Student: The target is a (2Fe-2S)-binding protein: MGNFIKAGKSVEFQDGAMKKVPVKGREILVARVEGNYYAADNRCPHMGGDLSLGKLEGTIVTCPRHSSRFDLKDGKLIRWMKGSGLFYTVGKVLKSPRPLPVCNVKVEGDDVLVEI

The starting antibody Fv is: VH: EVQLQESGPSLVKPSQTLSLTCSVTGDSITSNWWSWIRKFPGNKLEYMGYILYLGSAAYHPSLKSRISITRDTSKNQHYLQLSSVTTEDTATYYCANLNRGYWGEGTLVTVSA VL: DIVLTQSPATLSVTPGDSVSLSCRASQSIYRFLHWYQQKSHESPRLLIKYASTLQSGIPSRFSGSGSGTDFTLSINSVETEDFGMYFCQQFEDDPATFGGGTKLEIK

Folding the sequences together gives this model.
Amino acid sequence: MGNFIKAGKSVEFQDGAMKKVPVKGREILVARVEGNYYAADNRCPHMGGDLSLGKLEGTIVTCPRHSSRFDLKDGKLIRWMKGSGLFYTVGKVLKSPRPLPVCNVKVEGDDVLVEI
Amino acid sequence: EVQLQESGPSLVKPSQTLSLTCSVTGDSITSNWWSWIRKFPGNKLEYMGYILYLGSAAYHPSLKSRISITRDTSKNQHYLQLSSVTTEDTATYYCANLNRGYWGEGTLVTVSA
Amino acid sequence: DIVLTQSPATLSVTPGDSVSLSCRASQSIYRFLHWYQQKSHESPRLLIKYASTLQSGIPSRFSGSGSGTDFTLSINSVETEDFGMYFCQQFEDDPATFGGGTKLEIK
């Protein structure tokens, strides 16, 4: 078991909300979707884009730099980068596709906690 | 309960700028991302653009040269401006939170000489 | 732009009939598709999100299925309040796009 660290109050997260939160010196993306909380590394595994500056559609986050997509439920890679052909092939060789590291989240009272 | 309400003039002359306000109640506009969509005569829907959590906007490529989506977080409002309008911009304009499925009531804007 | 083709353009039915409306995408949109209903003089109403998830408050006679390029909205036992326009909308890629709509009308 890791340690659960306070990331914020439940009132700070409206449904559909997504924001970057500092947790023990790390940047954690925290989202609330249909009453459930999700947390993941805020930095896109592709090229380090700031996921909090992107778009959340359901539980799917889209990175603003190269349109990588990940499901916050489990970090599953949906799309590594936008593009096709030679450009896409070269991009995969330079940086191997990988999932988004996710964190467990729980709520105690009105505190939202993230396991680090 | 989240509610969205469009407001602005219903008649705009060609070459002028169409300006609309979306007033949001029941949620902070900084807690989500928000869209503008329009419906032409004949029931064709066009996604115009959106404004994100920290205030940056993205636009449909065909509108990019003449569209602006901005906000005022103190009033909990976001705005649509569409410059150099023609009669082809006559439509019902909606603001929406597509992530949660909320749409405003829509406002008909007619562009006519 | 991703083109969504809805068929049929018009579907004439009697209340009590069960119907299916088609939406086909010009490329894979995974499950990034919403279904909306729009009645005369009303704003669109979200029915189905993420291809198959029923929106809160929508009657269970509505259901959605499909992934990739082929999607279906089903209405089991159409009621008089269901007549109107139905649109699909993809959000896989920008710009988001809508289908041309299917008009559900009384026979």

Tutor: All structures and effects on binding here are computed estimates, untested by experiment.

Student: What happens with L:Phe91 to Lys, counting sequentially along each chain?

Tutor: In CDR-L3, L:Phe91 rests against the target's Glu57, and its backbone hydrogen-bonds to the target's Arg69. The substitution is predicted to be deleterious, so the starting design remains the reference. No reliable binding pose emerges. Lysine could pair with Glu57, but presumably cannot replace the ring's broad packing surface.

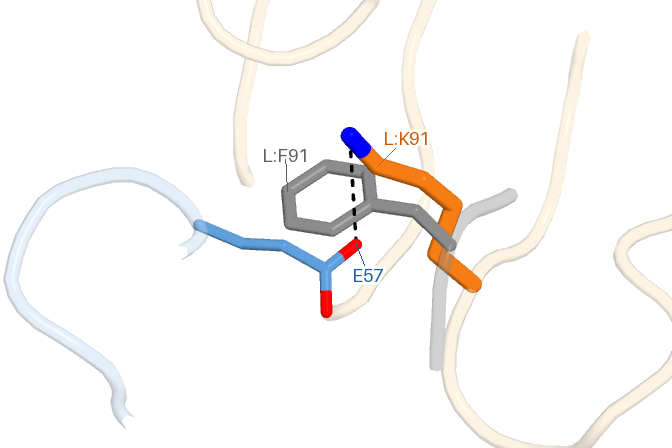
L:Phe91 to Lys beside target Glu57, with the old side chain gray, the new one orange and the target blue. Each close-up shows one of several predicted models, with close polar atoms joined by dashes; the text follows the consensus of the predictions, so the two can differ.

Student: And L:Glu92 to Asp, next door?

Tutor: The glutamate forms a salt bridge with target Arg79 and a backbone hydrogen bond to Arg69. Shortening it is predicted to be beneficial, and this design becomes the reference. Aspartate keeps the salt bridge, while its backbone now bonds to Arg79. The shorter acid may hold that arginine more snugly.

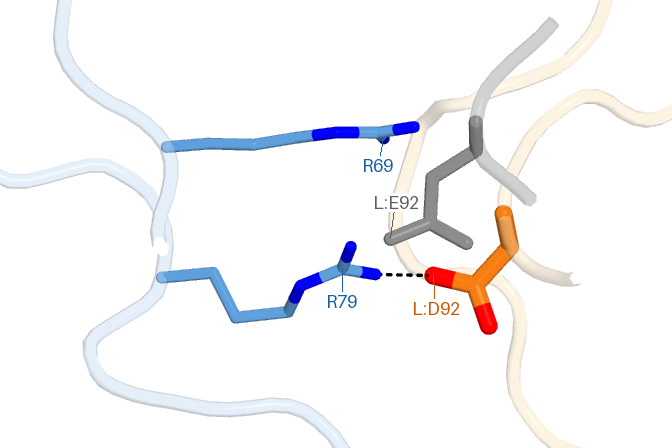
L:Glu92 to Asp, with target Arg69 and Arg79.

Student: Suppose we combine H:Asn32 to His, L:Phe91 to Ser and L:Asp92 to Glu.

Tutor: H:Asn32, in CDR-H1, bonds to the backbone of target Asp15 and lies against Gly16. L:Phe91 contacts the target's Glu57 and Arg69, and L:Asp92 holds its Arg79. The combination is predicted to be damaging and is dropped. The model cannot place it with confidence. Returning to glutamate probably gives up the earlier gain, but the three effects cannot be separated here.

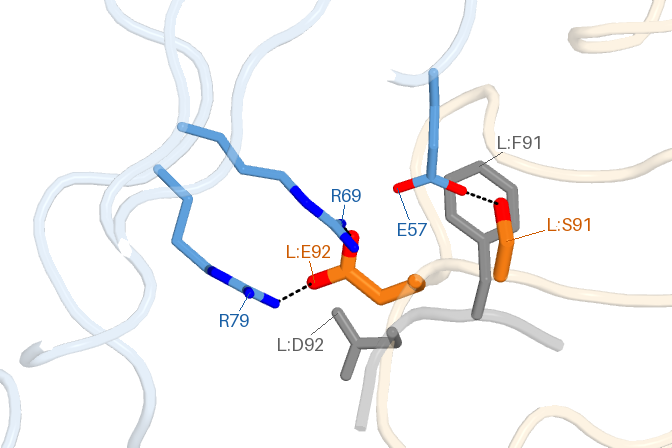
L:Asp92 to Glu and L:Phe91 to Ser, with target Glu57, Arg69 and Arg79.

Student: What about L:Ala96 to Tyr?

Tutor: This CDR-L3 alanine has no consistent contact with the target. Tyrosine is predicted to be advantageous, and it joins L:Asp92 in the reference. It hydrogen-bonds to both Lys55 and Glu57 of the target, while L:Tyr30 gains packing against target Ile78. The ring likely spans a gap, delivering a hydroxyl that can both accept and donate hydrogen bonds.

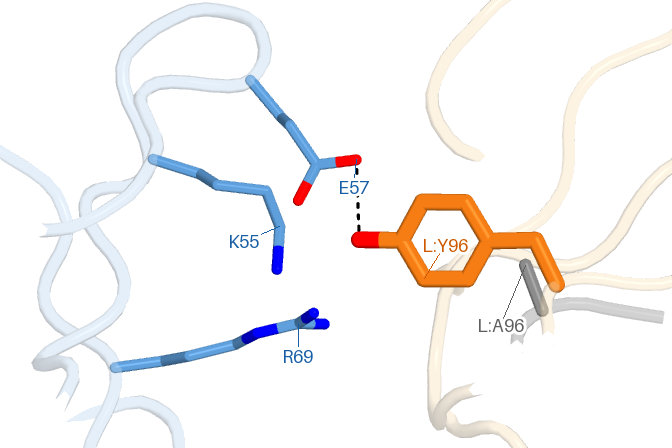
L:Ala96 to Tyr, with target Lys55, Glu57 and Arg69.

Student: How does a design with H:Asn32 to Tyr, H:Tyr50 to Trp and H:Leu52 to Asn fare?

Tutor: H:Asn32 contacts target Asp15 and Gly16. In CDR-H2, H:Tyr50 and H:Leu52 both lie against target Lys55, and the tyrosine also hydrogen-bonds to it. This set is predicted to be strongly deleterious, so the reference stands. H:Tyr32 still meets Asp15 and Gly16, but H:Trp50 only grazes Lys55 and H:Asn52 has no steady partner. H:Trp33 also loses target Leu56 and Glu57, and H:Asp27 loses Gln14. Despite a few new contacts elsewhere, the heavy chain seems to sit less well.

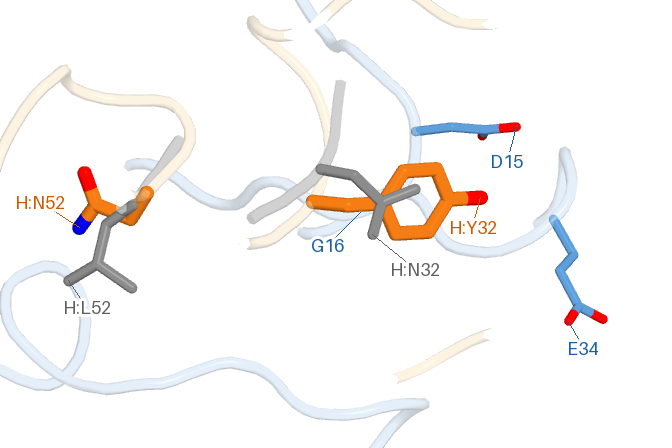
H:Asn32 to Tyr and H:Leu52 to Asn, with the old binder laid onto the new pose near target Asp15, Gly16 and Glu34.

Student: Take H:Arg100 to Lys, L:Phe91 to Glu and L:Tyr96 to Lys together.

Tutor: H:Arg100, in CDR-H3, holds target Asp15 through packing, a salt bridge and a bond to its backbone. The two light-chain rings contact the target's Lys55, Glu57 and Arg69 between them. The change is predicted to be severely damaging and is discarded. No dependable pose is found. Trading two rings for flexible charges may be costly, though no single substitution can be blamed.

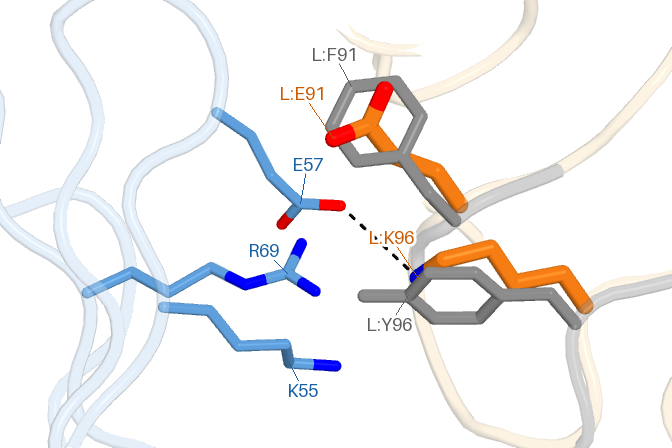
L:Phe91 to Glu and L:Tyr96 to Lys, with target Lys55, Glu57 and Arg69.

Student: What of H:Ser31 to Gln, H:Tyr50 to Pro and H:Asn99 to Ser?

Tutor: H:Ser31 only brushes the target's Gln14, Gly16, Ala17 and Met18. H:Tyr50 holds target Lys55, while H:Asn99 bonds to the backbone of target Leu56 and Gly58 and touches Glu57. Together they are predicted to be beneficial, and all three enter the reference.

H:Gln31 packs against target Gln14, hydrogen-bonds to the backbone of Glu12 and Gln14, and pairs backbone to backbone with Ala17. H:Pro50 makes no lasting contact, but L:Asp94 gains a salt bridge with Lys55. H:Ser99 keeps only the packing on Glu57. The glutamine's reach is a plausible source of the gain, although this design does not isolate it.

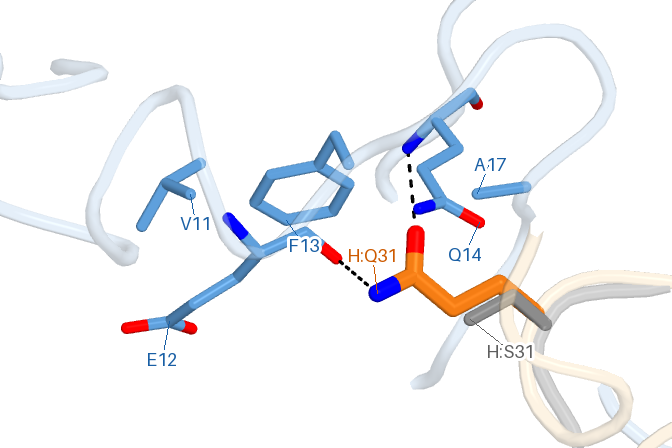
H:Ser31 to Gln, with target Val11, Glu12, Phe13, Gln14 and Ala17.

Student: What does H:Asn32 to Tyr do alone?

Tutor: The asparagine still bonds to target Asp15's backbone and rests on Gly16. Replacing it is predicted to be highly deleterious, and the reference keeps it. The complex has no trustworthy pose. A compact amide probably fits this close to the target's backbone better than a ring, consistent with the earlier designs carrying histidine or tyrosine here.

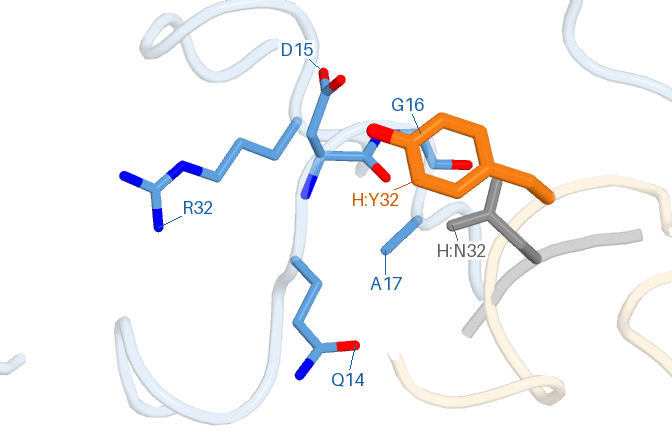
H:Asn32 to Tyr, laid onto the earlier design's pose, with target Gln14, Asp15, Gly16, Ala17 and Arg32.

Student: Consider H:Gln31 to Gly, H:Tyr53 to Pro and H:Ser99 to Asn.

Tutor: H:Gln31 engages target Glu12, Gln14 and Ala17. H:Tyr53, in CDR-H2, bonds to the backbone of target Gly16 and covers Ala17 and Met18, and H:Ser99 touches Glu57. This trio is predicted to be very damaging and is set aside. The model settles on no clear pose, perhaps because two side chains gripping the same stretch of target vanish at once.

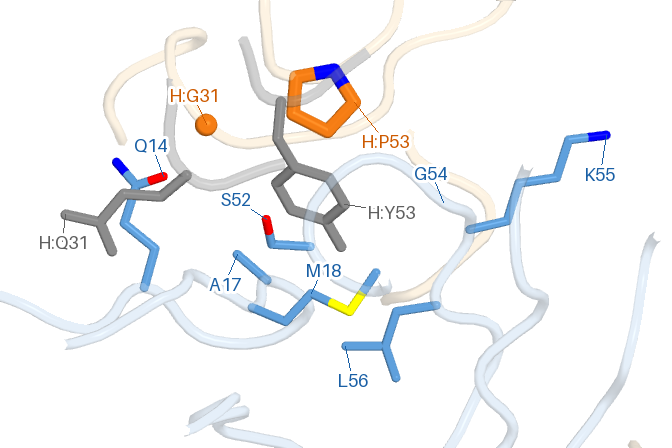
H:Gln31 to Gly and H:Tyr53 to Pro, with target Gln14, Ala17, Met18, Ser52, Gly54, Lys55 and Leu56.

Student: And H:Pro50 to Trp?

Tutor: The proline has no regular partner on the target. Tryptophan is predicted to be strongly deleterious, so proline stays. Without a credible pose, contacts cannot explain this. Tyrosine was accommodated here earlier, but the larger indole may crowd the binder residues around target Lys55.

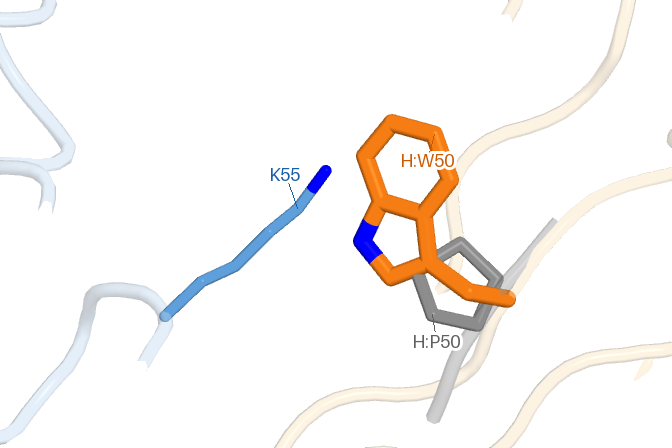
H:Pro50 to Trp, with target Lys55.

Student: How about L:Phe91 to Ser by itself?

Tutor: The ring lies against target Glu57, with the backbone bonded to Arg69. Serine is predicted to be damaging, leaving the reference unchanged. It keeps the backbone bond and even hydrogen-bonds to Glu57. That apparently does not repay the lost packing, which fits the result with lysine.

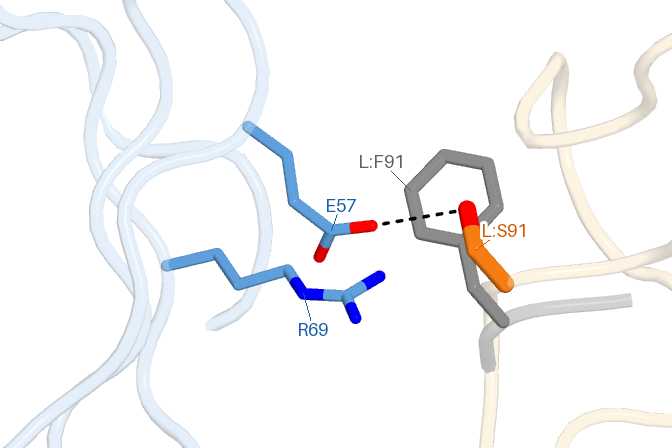
L:Phe91 to Ser, with target Glu57 and Arg69.

Student: What follows from L:Phe32 to Trp?

Tutor: This CDR-L1 phenylalanine packs against target Arg69 and Ile78. Enlarging it is predicted to be severely deleterious, and it is not adopted. Tryptophan touches the same two residues, but L:Tyr50 loses target Ile60, and the salt bridge to target Lys82 passes from L:Asp93 to L:Asp92. The extra bulk may shift its neighbors, though these changes hardly explain so large a penalty.

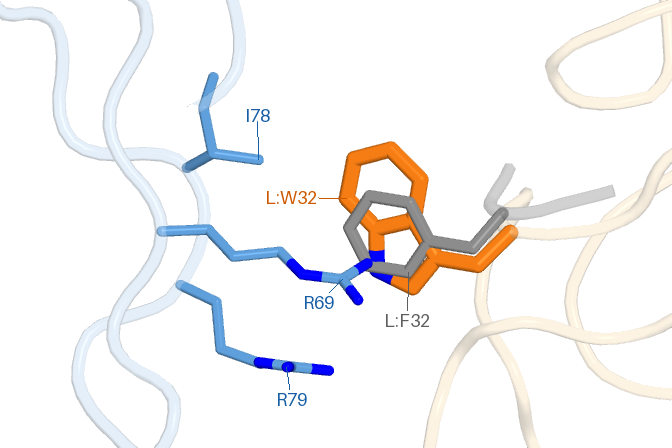
L:Phe32 to Trp, with target Arg69, Ile78 and Arg79.

Student: What about L:Tyr96 to Arg?

Tutor: The tyrosine hydrogen-bonds to target Lys55 and Glu57. Arginine is predicted to be highly damaging, so tyrosine remains. It forms a salt bridge with Glu57 but brings a positive charge close to Lys55. H:Ser99 and L:His34 gain hydrogen bonds, while H:Ser99 loses its packing on Glu57 and H:Arg100 its bond to the target's Asp15 backbone. A neutral hydroxyl probably suits these opposite charges better than a cation, which attracts one and repels the other.

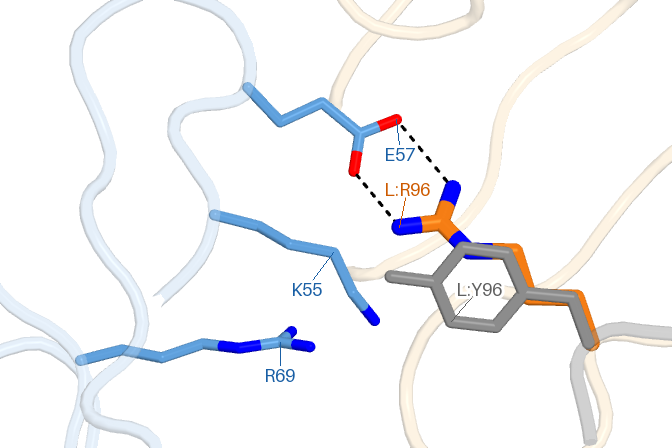
L:Tyr96 to Arg, with target Lys55, Glu57 and Arg69.

Student: How does H:Gln31 to Leu turn out?

Tutor: The glutamine bonds to the target backbone at Glu12, Gln14 and Ala17, and packs on Gln14. Leucine is predicted to be very deleterious and is not kept. Of those contacts, only the packing survives. H:Asn32 and H:Arg100 rearrange around target Gly16, and H:Tyr53 loses Gly16 and Ala17. Exposed backbone evidently calls for a polar partner, which leucine's side chain cannot be.

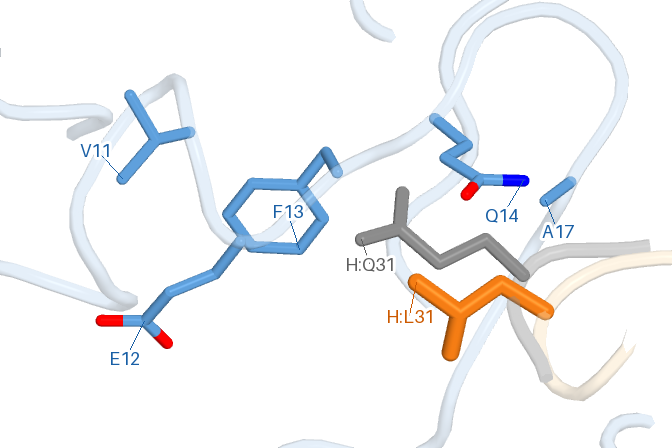
H:Gln31 to Leu, with target Val11, Glu12, Phe13, Gln14 and Ala17.

Student: And H:Gln31 to Gly alone?

Tutor: The same bonds to target Glu12, Gln14 and Ala17 are at stake. This too is predicted to be strongly damaging, and the reference holds. Glycine makes only glancing contact with Gln14, Ala17 and Met18, and H:Tyr53 again loses Ala17. Together with leucine, this suggests the position needs both reach and a hydrogen-bonding tip.

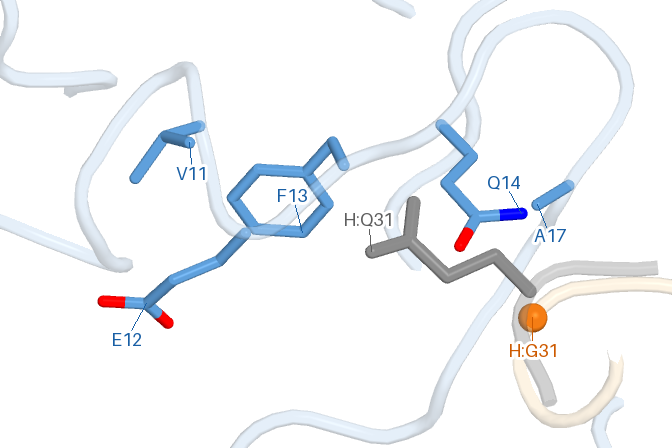
H:Gln31 to Gly, with target Val11, Glu12, Phe13, Gln14 and Ala17.

Student: What happens with H:Arg100 to His?

Tutor: The arginine packs against target Asp15 and bonds to its backbone. Histidine is predicted to be deleterious, so arginine stays. Both contacts persist, H:Gln31 gains packing on target Ala17, and Lys82's salt bridge moves from L:Asp93 to L:Asp92. The contacts offer no clear cause, though mostly neutral histidine may complement the acidic Asp15 less well.

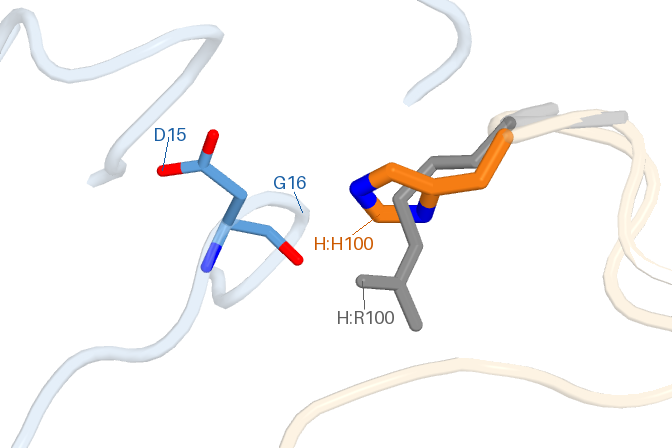
H:Arg100 to His, with target Asp15 and Gly16.

Student: Which design is best overall?

Tutor: The one carrying L:Glu92 to Asp, L:Ala96 to Tyr, H:Ser31 to Gln, H:Tyr50 to Pro and H:Asn99 to Ser. It is predicted to bind far better than the start, with a confidently modeled interface: VH: EVQLQESGPSLVKPSQTLSLTCSVTGDSITQNWWSWIRKFPGNKLEYMGPILYLGSAAYHPSLKSRISITRDTSKNQHYLQLSSVTTEDTATYYCANLSRGYWGEGTLVTVSA VL: DIVLTQSPATLSVTPGDSVSLSCRASQSIYRFLHWYQQKSHESPRLLIKYASTLQSGIPSRFSGSGSGTDFTLSINSVETEDFGMYFCQQFDDDPYTFGGGTKLEIK

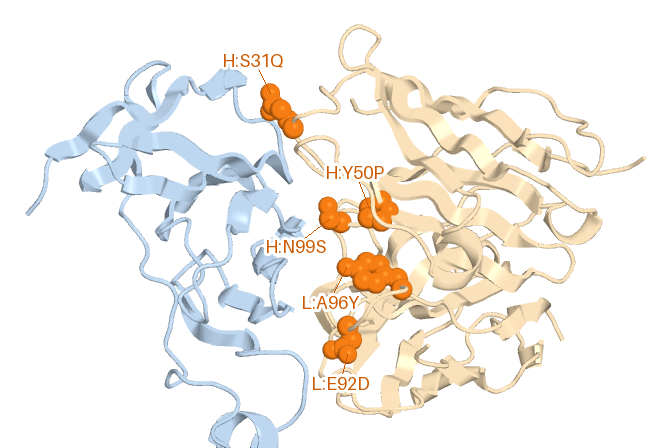
The final complex, with the target pale blue, the binder pale orange and the side chains that differ from the start as orange spheres.

Student: So what does this target want from a binder?

Tutor: Along the target's Glu12 to Met18, the predictions favor side chains that hydrogen-bond to backbone: the long amide of H:Gln31, the compact H:Asn32, H:Tyr53 and H:Arg100. Around its Lys55 and Glu57, they favor aromatic packing from H:Trp33 and L:Phe91, with the neutral hydroxyl of L:Tyr96 bonding to both charges. L:Phe32 covers target Arg69 and Ile78, while L:Asp92, L:Asp93 and L:Asp94 pair with target Arg79, Lys82 and Lys55, respectively. Some of these, including H:Trp33, L:Asp93 and L:Asp94, were never varied, so their roles rest on modeled contacts alone.

The predictions disfavor bulky rings at H:32, tryptophan at H:50 or L:32, and a nonpolar or absent side chain at H:31. They also argue against giving up the ring at L:91 or placing a positive charge at L:96, even when a new hydrogen bond or salt bridge is on offer.